# Designing a minibinder for an Immunity 51 family protein

A lone tryptophan sits on a strand of this binding site, in a surface rich in tyrosines and acidic side chains. The target is an Immunity 51 family protein from Flammeovirgaceae, and the binder is a 68-residue, three-helix miniprotein. All structures and outcomes here are computed predictions, not assay measurements.

Target sequence: MKTSKDLNIPENLQEIISKEEYWEDDQFFPLNISITYGYDGDKSYTSYQISFEPEDAFEEINNIIRELKGEVSGYEWEVLIRKYLELKDPKLEEYTNGDSEWETCVLWITSEDFFRKLLDHTIEVTINHALAYKLLS

Starting binder: MVEYTEEELKAFKRYARRFRFWRRDSGRSVEEVAERVLARVYRESGGDLRFVYRFALYLAEYLRRRRR

Backbone model:
Amino acid sequence: MKTSKDLNIPENLQEIISKEEYWEDDQFFPLNISITYGYDGDKSYTSYQISFEPEDAFEEINNIIRELKGEVSGYEWEVLIRKYLELKDPKLEEYTNGDSEWETCVLWITSEDFFRKLLDHTIEVTINHALAYKLLS
Amino acid sequence: MVEYTEEELKAFKRYARRFRFWRRDSGRSVEEVAERVLARVYRESGGDLRFVYRFALYLAEYLRRRRR
Repeated sequence: MKTSKDLNIPENLQEIISKEEYWEDDQFFPLNISITYGYDGDKSYTSYQISFEPEDAFEEINNIIRELKGEVSGYEWEVLIRKYLELKDPKLEEYTNGDSEWETCVLWITSEDFFRKLLDHTIEVTINHALAYKLLS
Repeated sequence: MVEYTEEELKAFKRYARRFRFWRRDSGRSVEEVAERVLARVYRESGGDLRFVYRFALYLAEYLRRRRR
């Protein structure tokens, strides 16, 4: 099973993003990892993002969400992941930003170290049926 | 109903992800970001206008569904 230790962010990341406007990694499919610049007014930041479409993956967890919440969506997946983070790593939850939509769960953060933890926790949520059921009950 | 191949869906979802990134920047309109993404699809597909057209249909439906 892959972990955040397998994520090799290039040393020349800032040069890549400056030229291509993003860097992506597909090795954690169905989770998509993307890194880009963002702006908050005139302040720049580096955004580290995990995203996925629930329609494409994690059907056991989707069935639990559907059973307990009525519908599955990127919004409901974000709720689940945040409940997990609150339980296991509440400081990380505080720094985790959401940009989810109906079709897509999107979480992002501005610290590489925190992002690696977020990735590992997200992977755990996608495979842990009993925990998902407990958290959403 | 428009049907897409698995290869198309993989590529189109990847481009829609890029749309979402660039939309996050303040000061860019939906139209400006869509134009950037379509231009990139055209360039990366080697000028394949059919592929660009099919992605444009995908993107239009994607944007319509976001409002639900």

Each round mutates the current lead, initially the starting binder, and is judged against it. Mutated residues belong to the binder, and the partners they touch belong to the target.

## Round 1

Q: In helix 1, Arg14 pairs with Glu24 and Asp26, Arg18 with Glu24 and Tyr22, and Trp22 touches Glu21 and Tyr22. Rate p.Arg14Phe + p.Arg18Met + p.Trp22Leu: helps, hurts, or neutral?

A: It helps predicted binding and becomes the lead. Phe14 and Met18 rest against target Tyr22, Phe14 also touches Glu24, and Leu22 keeps Glu21. Nonpolar cover for the tyrosine ring may outweigh the lost salt bridges.

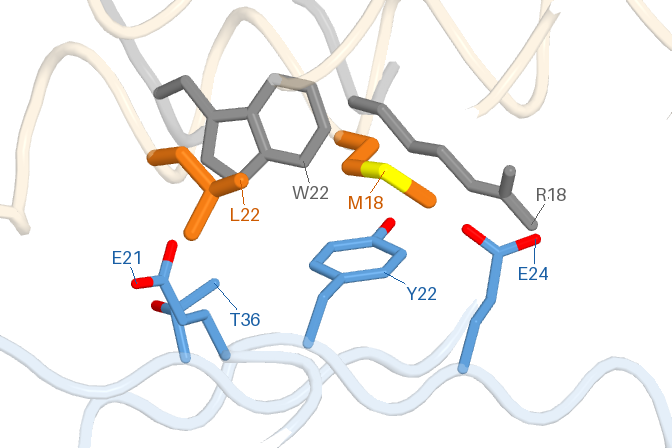
p.Trp22Leu and p.Arg18Met near Glu21, Tyr22 and Glu24, with old side chains gray, new ones orange and target residues blue. Dashes in these pictures mark polar contacts in a single prediction; the text follows the consensus of the predictions, so the two can differ.

## Round 2

Q: In helix 1, Phe21 touches Tyr22, Gln49 and Val106, and Ser26 grazes Tyr39. In helix 2, Arg36 pairs with Glu21 and Arg40 with Glu20. Does p.Phe21Ala + p.Ser26Thr + p.Arg36Lys + p.Arg40Gln damage the interface?

A: No, predicted binding benefits, and this becomes the lead. Ala21 keeps Tyr22, Thr26 settles against Tyr39, and Lys36 and Gln40 hydrogen-bond to Glu20. Binder Arg24 gains contact with target Ser47 and Asp99, perhaps because the small alanine lets helix 1 sit closer.

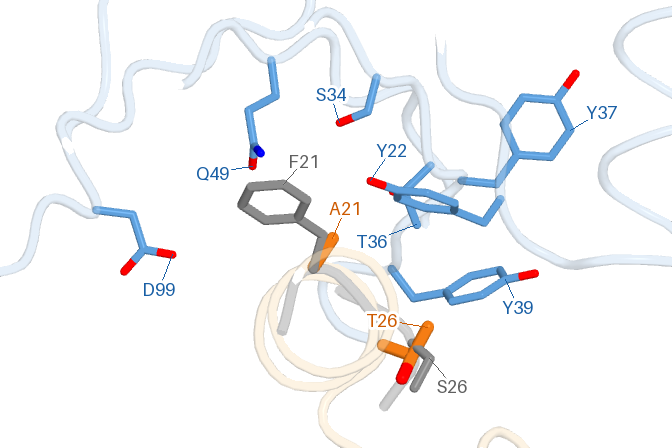
p.Phe21Ala and p.Ser26Thr near target Tyr22, Tyr39 and Gln49.

## Round 3

Q: Ala16 in helix 1 has no lasting partner, while Glu44 in helix 2 lies near the like-charged Glu20. Would p.Ala16Gln + p.Glu44Arg change binding?

A: Yes, it is predicted to strengthen, and both mutations are kept. Arg44 forms a salt bridge with Glu20 and hydrogen-bonds to its backbone, while Gln16 stays unengaged. Turning repulsion into attraction is the likely reason.

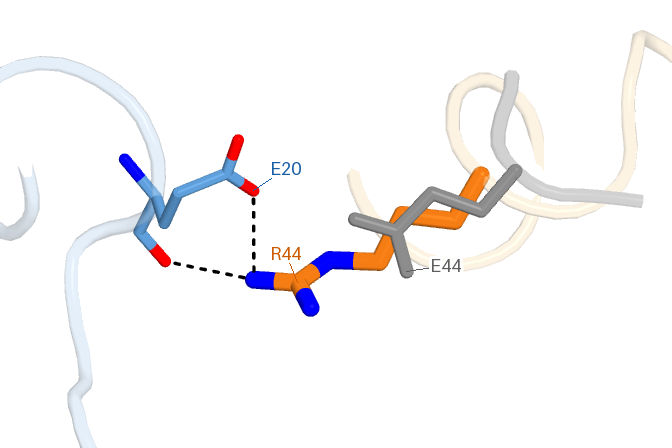
p.Glu44Arg beside target Glu20.

## Round 4

Q: Asp25 in helix 1 hydrogen-bonds to Thr36, Tyr45, Ser47 and the Tyr39 backbone, and Lys36 pairs with Glu21. Rate p.Asp25Asn + p.Lys36Arg: helps, hurts, or neutral?

A: It helps in the model and takes the lead. Asn25 keeps the bonds to Tyr39, Tyr45 and Ser47 and nestles against Thr36 and Tyr45, while Arg36 retains the salt bridge. A neutral amide plausibly suits this acidic surface better than a carboxylate.

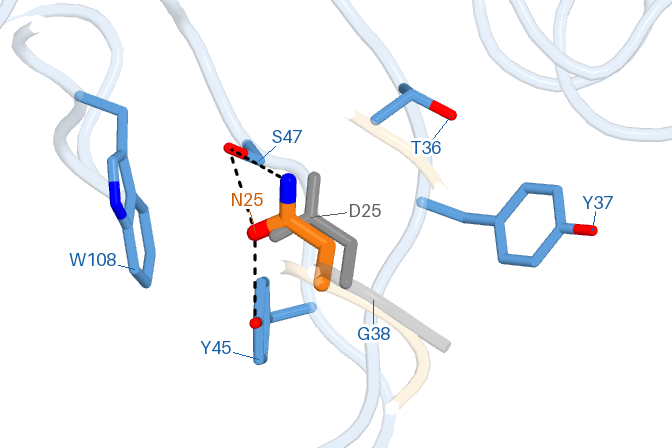
p.Asp25Asn among target Thr36, Tyr45 and Ser47.

## Round 5

Q: Arg24 in helix 1 lies against Trp108 and forms a salt bridge with Asp99. Arg67 in helix 3 has no regular partner. Does p.Arg24Gln + p.Arg67Ala harm the interface?

A: Yes, predicted binding suffers, so the lead stays. Gln24 touches both partners and hydrogen-bonds to Gln49, but lacks the charge for a salt bridge, which probably explains the loss.

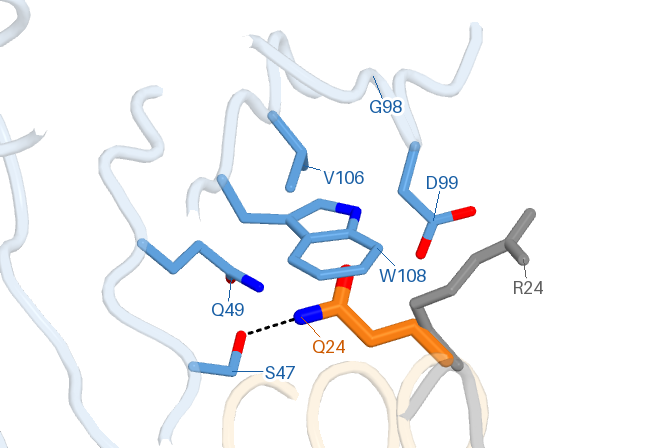
p.Arg24Gln with target Gln49, Asp99 and Trp108.

## Round 6

Q: Lys10 in helix 1 and Val41 in helix 2 hold no target residue, while Arg24 engages Asp99 and Trp108. Would p.Lys10Val + p.Arg24Gln + p.Val41Ala alter binding?

A: Yes, it is expected to weaken, and the lead stands. Val10 and Ala41 gain no partner. The Asp99 salt bridge disappears again, making position 24 the likeliest cause.

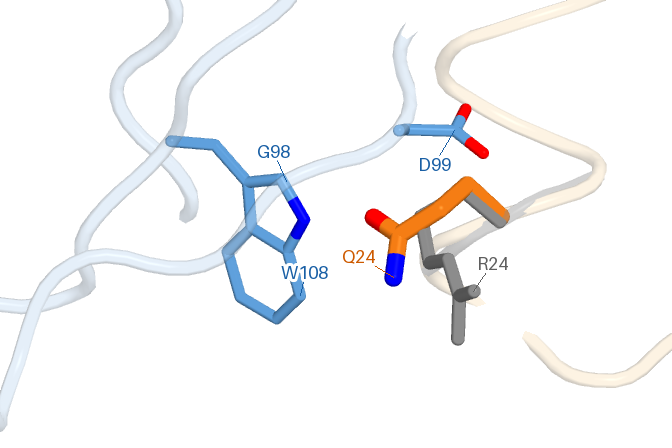
p.Arg24Gln near target Gly98, Asp99 and Trp108.

## Round 7

Q: Tyr4, in the binder's opening loop, has no stable partner, and Arg24 meets Asp99 and Trp108. Rate p.Tyr4Phe + p.Arg24Gln: helps, hurts, or neutral?

A: It hurts predicted binding badly and is dropped. Gln24 bonds to Gln49 but loses the salt bridge, and binder Arg20 lets go of target Glu101. Phe4 stays unengaged, and the contacts do not clearly explain so large a decline.

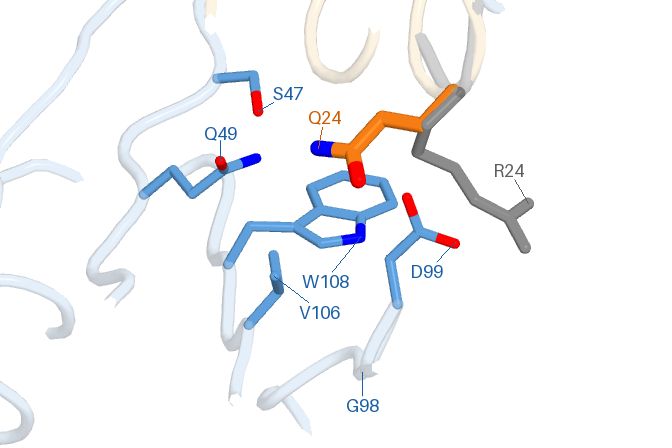
p.Arg24Gln among target Gln49, Asp99 and Trp108.

## Round 8

Q: Phe14 touches Tyr22 and Glu24, Arg24 pairs with Asp99, Arg36 pairs with Glu21, and terminal Arg68 is free. Does p.Phe14Val + p.Arg24Val + p.Arg36Met + p.Arg68Tyr damage the interface?

A: Yes, modelled binding suffers greatly, and the lead is retained. Val14 hardly reaches its partners, while Val24 and Met36 touch their acids without pairing charges. Lost ring contact and lost charge probably add up.

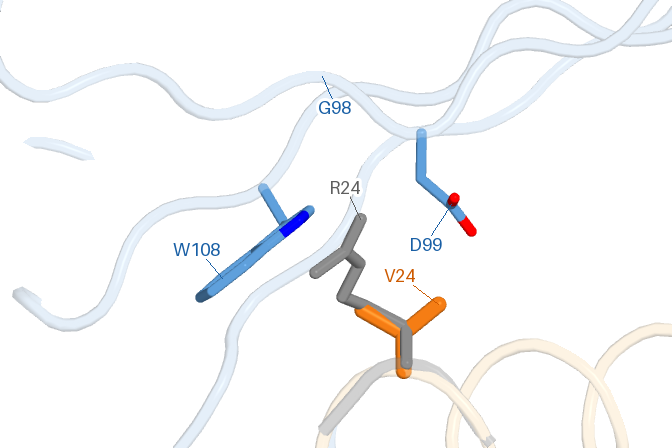
p.Arg24Val beside target Asp99 and Trp108.

## Round 9

Q: In helix 1, Arg17 pairs with Glu24 and touches Asn32, while Arg20 pairs with Glu101 and touches Thr104 and Val106. Would p.Arg17Ser + p.Arg20Leu change binding?

A: Yes, it is predicted to be far weaker, so the lead stays. No reliable docked arrangement emerges, leaving new contacts unknown. Neither replacement can form a salt bridge, which may leave the helix poorly anchored.

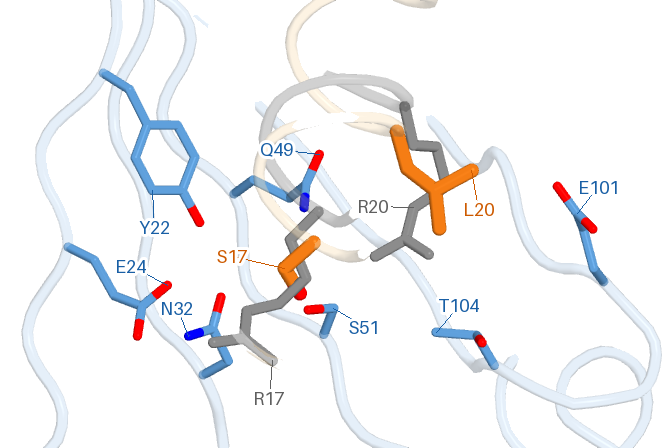
p.Arg17Ser and p.Arg20Leu near target Glu24, Asn32 and Glu101.

## Round 10

Q: Phe14 and Ala21 touch Tyr22, Arg24 pairs with Asp99, and loop residue Arg28 hydrogen-bonds to Tyr37. Rate p.Phe14Lys + p.Ala21Lys + p.Arg24Met + p.Arg28Met: helps, hurts, or neutral?

A: It hurts severely in the prediction and is discarded. The binder's placement becomes uncertain. Lysines may suit the tyrosine patch poorly, and methionine cannot pair charges with Asp99.

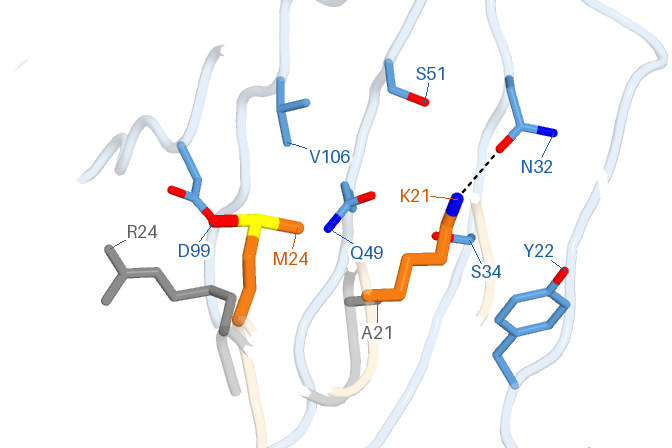
p.Ala21Lys and p.Arg24Met near target Tyr22, Gln49 and Asp99.

## Round 11

Q: Arg24 engages Asp99 and Trp108, while Arg50 and Glu61 in helix 3 lack lasting partners. Does p.Arg24Gln + p.Arg50Tyr + p.Glu61Arg harm the interface?

A: Yes, computed binding falls sharply, and the lead holds. The Asp99 salt bridge goes, and binder Leu22 leaves target Tyr37. Tyr50 and Arg61 engage nothing, so contacts explain the size of the fall only partly.

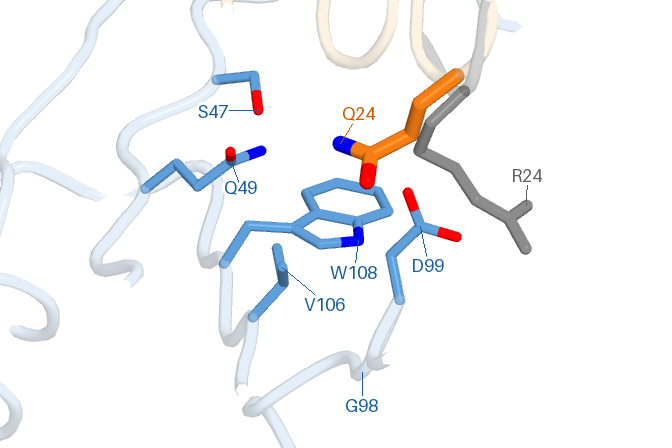
p.Arg24Gln with target Asp99, Val106 and Trp108.

## Round 12

Q: In helix 2, Arg36 pairs with Glu21, Arg43 and Arg44 pair with Glu20, and Arg44 also bonds to its backbone. Would p.Arg36Lys + p.Arg43Met + p.Arg44Lys alter binding?

A: Yes, predicted binding weakens, and the lead remains. The lysines keep their salt bridges, but Lys44 lacks the backbone bond and Met43 disengages. A looser hold on Glu20 is the probable cost.

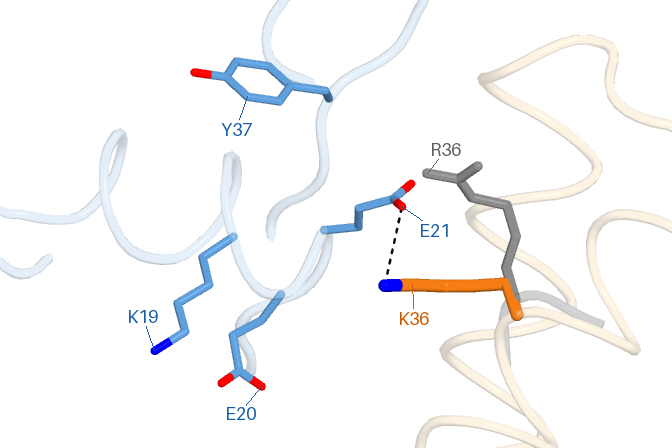
p.Arg36Lys near target Glu20 and Glu21.

## Round 13

Q: Tyr15 in helix 1 has no regular partner, and Arg24 meets Asp99 and Trp108. Rate p.Tyr15Phe + p.Arg24Gln: helps, hurts, or neutral?

A: It hurts modelled binding and is not kept. Phe15 gains nothing, Gln24 loses the salt bridge, and binder Arg20 releases target Glu101. The recurring decline with different companion mutations suggests that Arg24's charge matters.

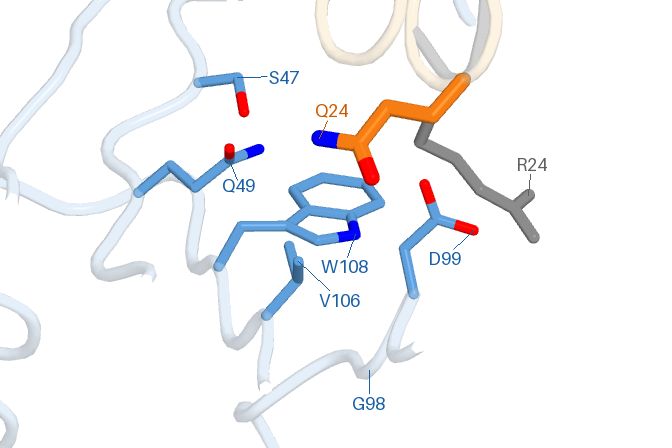
p.Arg24Gln beside target Asp99 and Trp108.

## Round 14

Q: Lys13 in helix 1 pairs with Glu53 and Asp56, Arg36 with Glu21, and Arg43 with Glu20, while Arg28 bonds to Tyr37. Does p.Lys13His + p.Arg28Phe + p.Arg36Asn + p.Arg43Thr damage the interface?

A: Yes, predicted binding suffers heavily, leaving the lead unchanged. His13 and Thr43 disengage, Asn36 only hydrogen-bonds to Glu21, and Phe28 leans on Tyr39. The new aromatic contact apparently cannot offset the lost salt bridges.

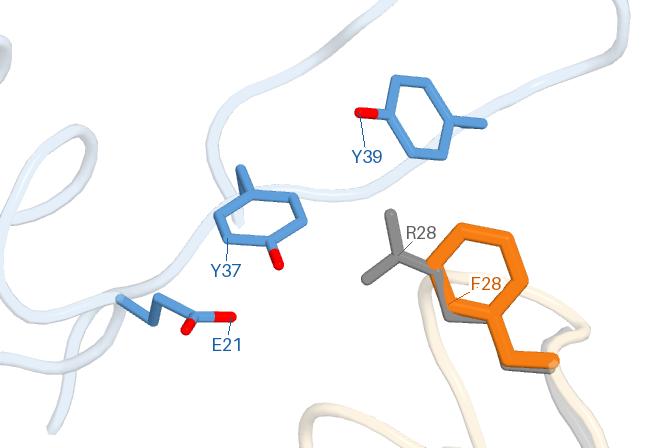
p.Arg28Phe near target Tyr37 and Tyr39.

## Round 15

Q: Arg17 meets Glu24 and Asn32, Leu22 touches Glu21 and Tyr37, and Tyr62 in helix 3 hydrogen-bonds to Glu101. Would p.Arg17Tyr + p.Leu22Arg + p.Tyr62Leu change binding?

A: Yes, it is expected to be much weaker, and the lead stays. The complex cannot be modelled with confidence. Removing the charge at 17 and the hydroxyl at 62 may cost polar anchors, but individual effects cannot be separated.

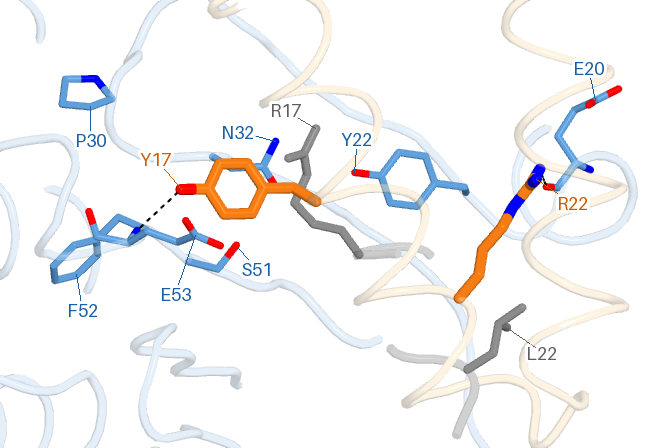
p.Arg17Tyr and p.Leu22Arg near target Glu20, Tyr22 and Asn32.

## Round 16

Q: Arg17 pairs with Glu24, Arg36 with Glu21, and helix 3's Arg65 with Glu103, while Gln40 bonds to the Glu20 backbone. Rate p.Arg17Lys + p.Arg36His + p.Gln40Trp + p.Arg65Gln: helps, hurts, or neutral?

A: It hurts predicted binding greatly and is set aside. Lys17 switches to Glu53, His36 and Gln65 lose their salt bridges, and Trp40 touches Glu20 and Tyr22. Binder Phe14 and Ala21 leave target Tyr22, suggesting that helix 1 shifts unfavorably.

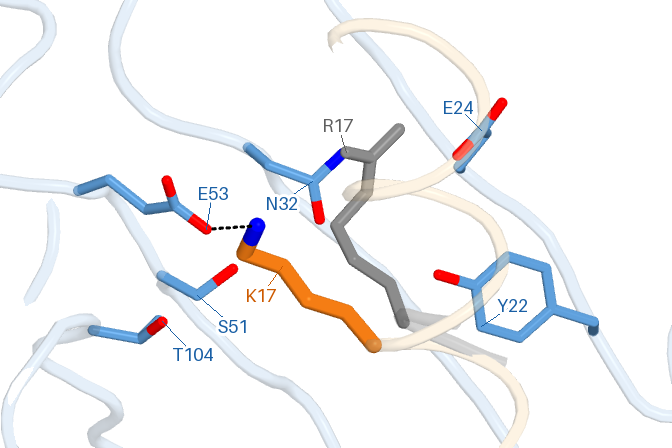
p.Arg17Lys among target Glu24, Asn32 and Glu53.

## What this target wants

The best design comes from round 4 and carries the mutations of rounds 1 to 4. Its interface is confidently modelled, and it is predicted to bind far better than the starting binder.

Final binder: MVEYTEEELKAFKFYQRMFRALRRNTGRSVEEVAERVLAQVYRRSGGDLRFVYRFALYLAEYLRRRRR

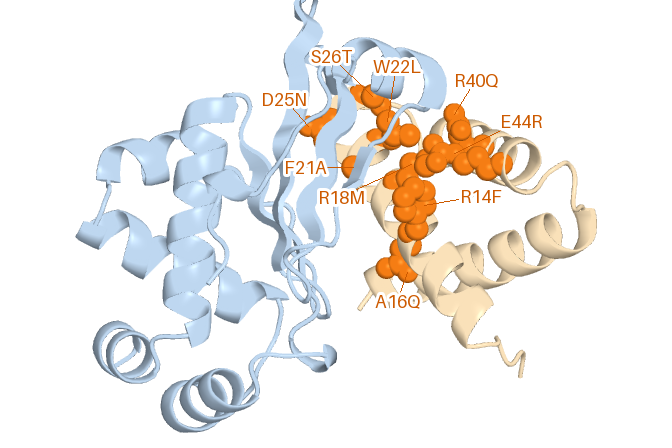
The final complex, with the target pale blue, the binder pale orange and side chains that differ from the start as orange spheres.

The predictions favor positive side chains facing the target's acids. Binder helix 1 places Lys13 at Glu53 and Asp56, Arg17 at Glu24, Arg20 at Glu101, and Arg24 at Asp99 beside Trp108. Helix 2 holds target Glu20 and Glu21 with Arg36, Arg43 and Arg44, supported by Gln40. Helix 3 meets target Glu101 and Glu103 with Tyr62, Arg65 and Arg66.

Around target Tyr22, they favor nonpolar binder residues: aromatic Phe14, flexible Met18 and small Ala21. Binder Leu22 and Thr26 cover target Tyr37, and neutral Asn25 supplies hydrogen bonds to Tyr39, Tyr45 and Ser47.

They disfavor an acid facing target Glu20, lysines on the tyrosine patch, and the loss of binder arginines at 17, 20 and 24. The case for Arg24 recurs most often, but every mutation comes with companions, so each single-position preference remains an inference.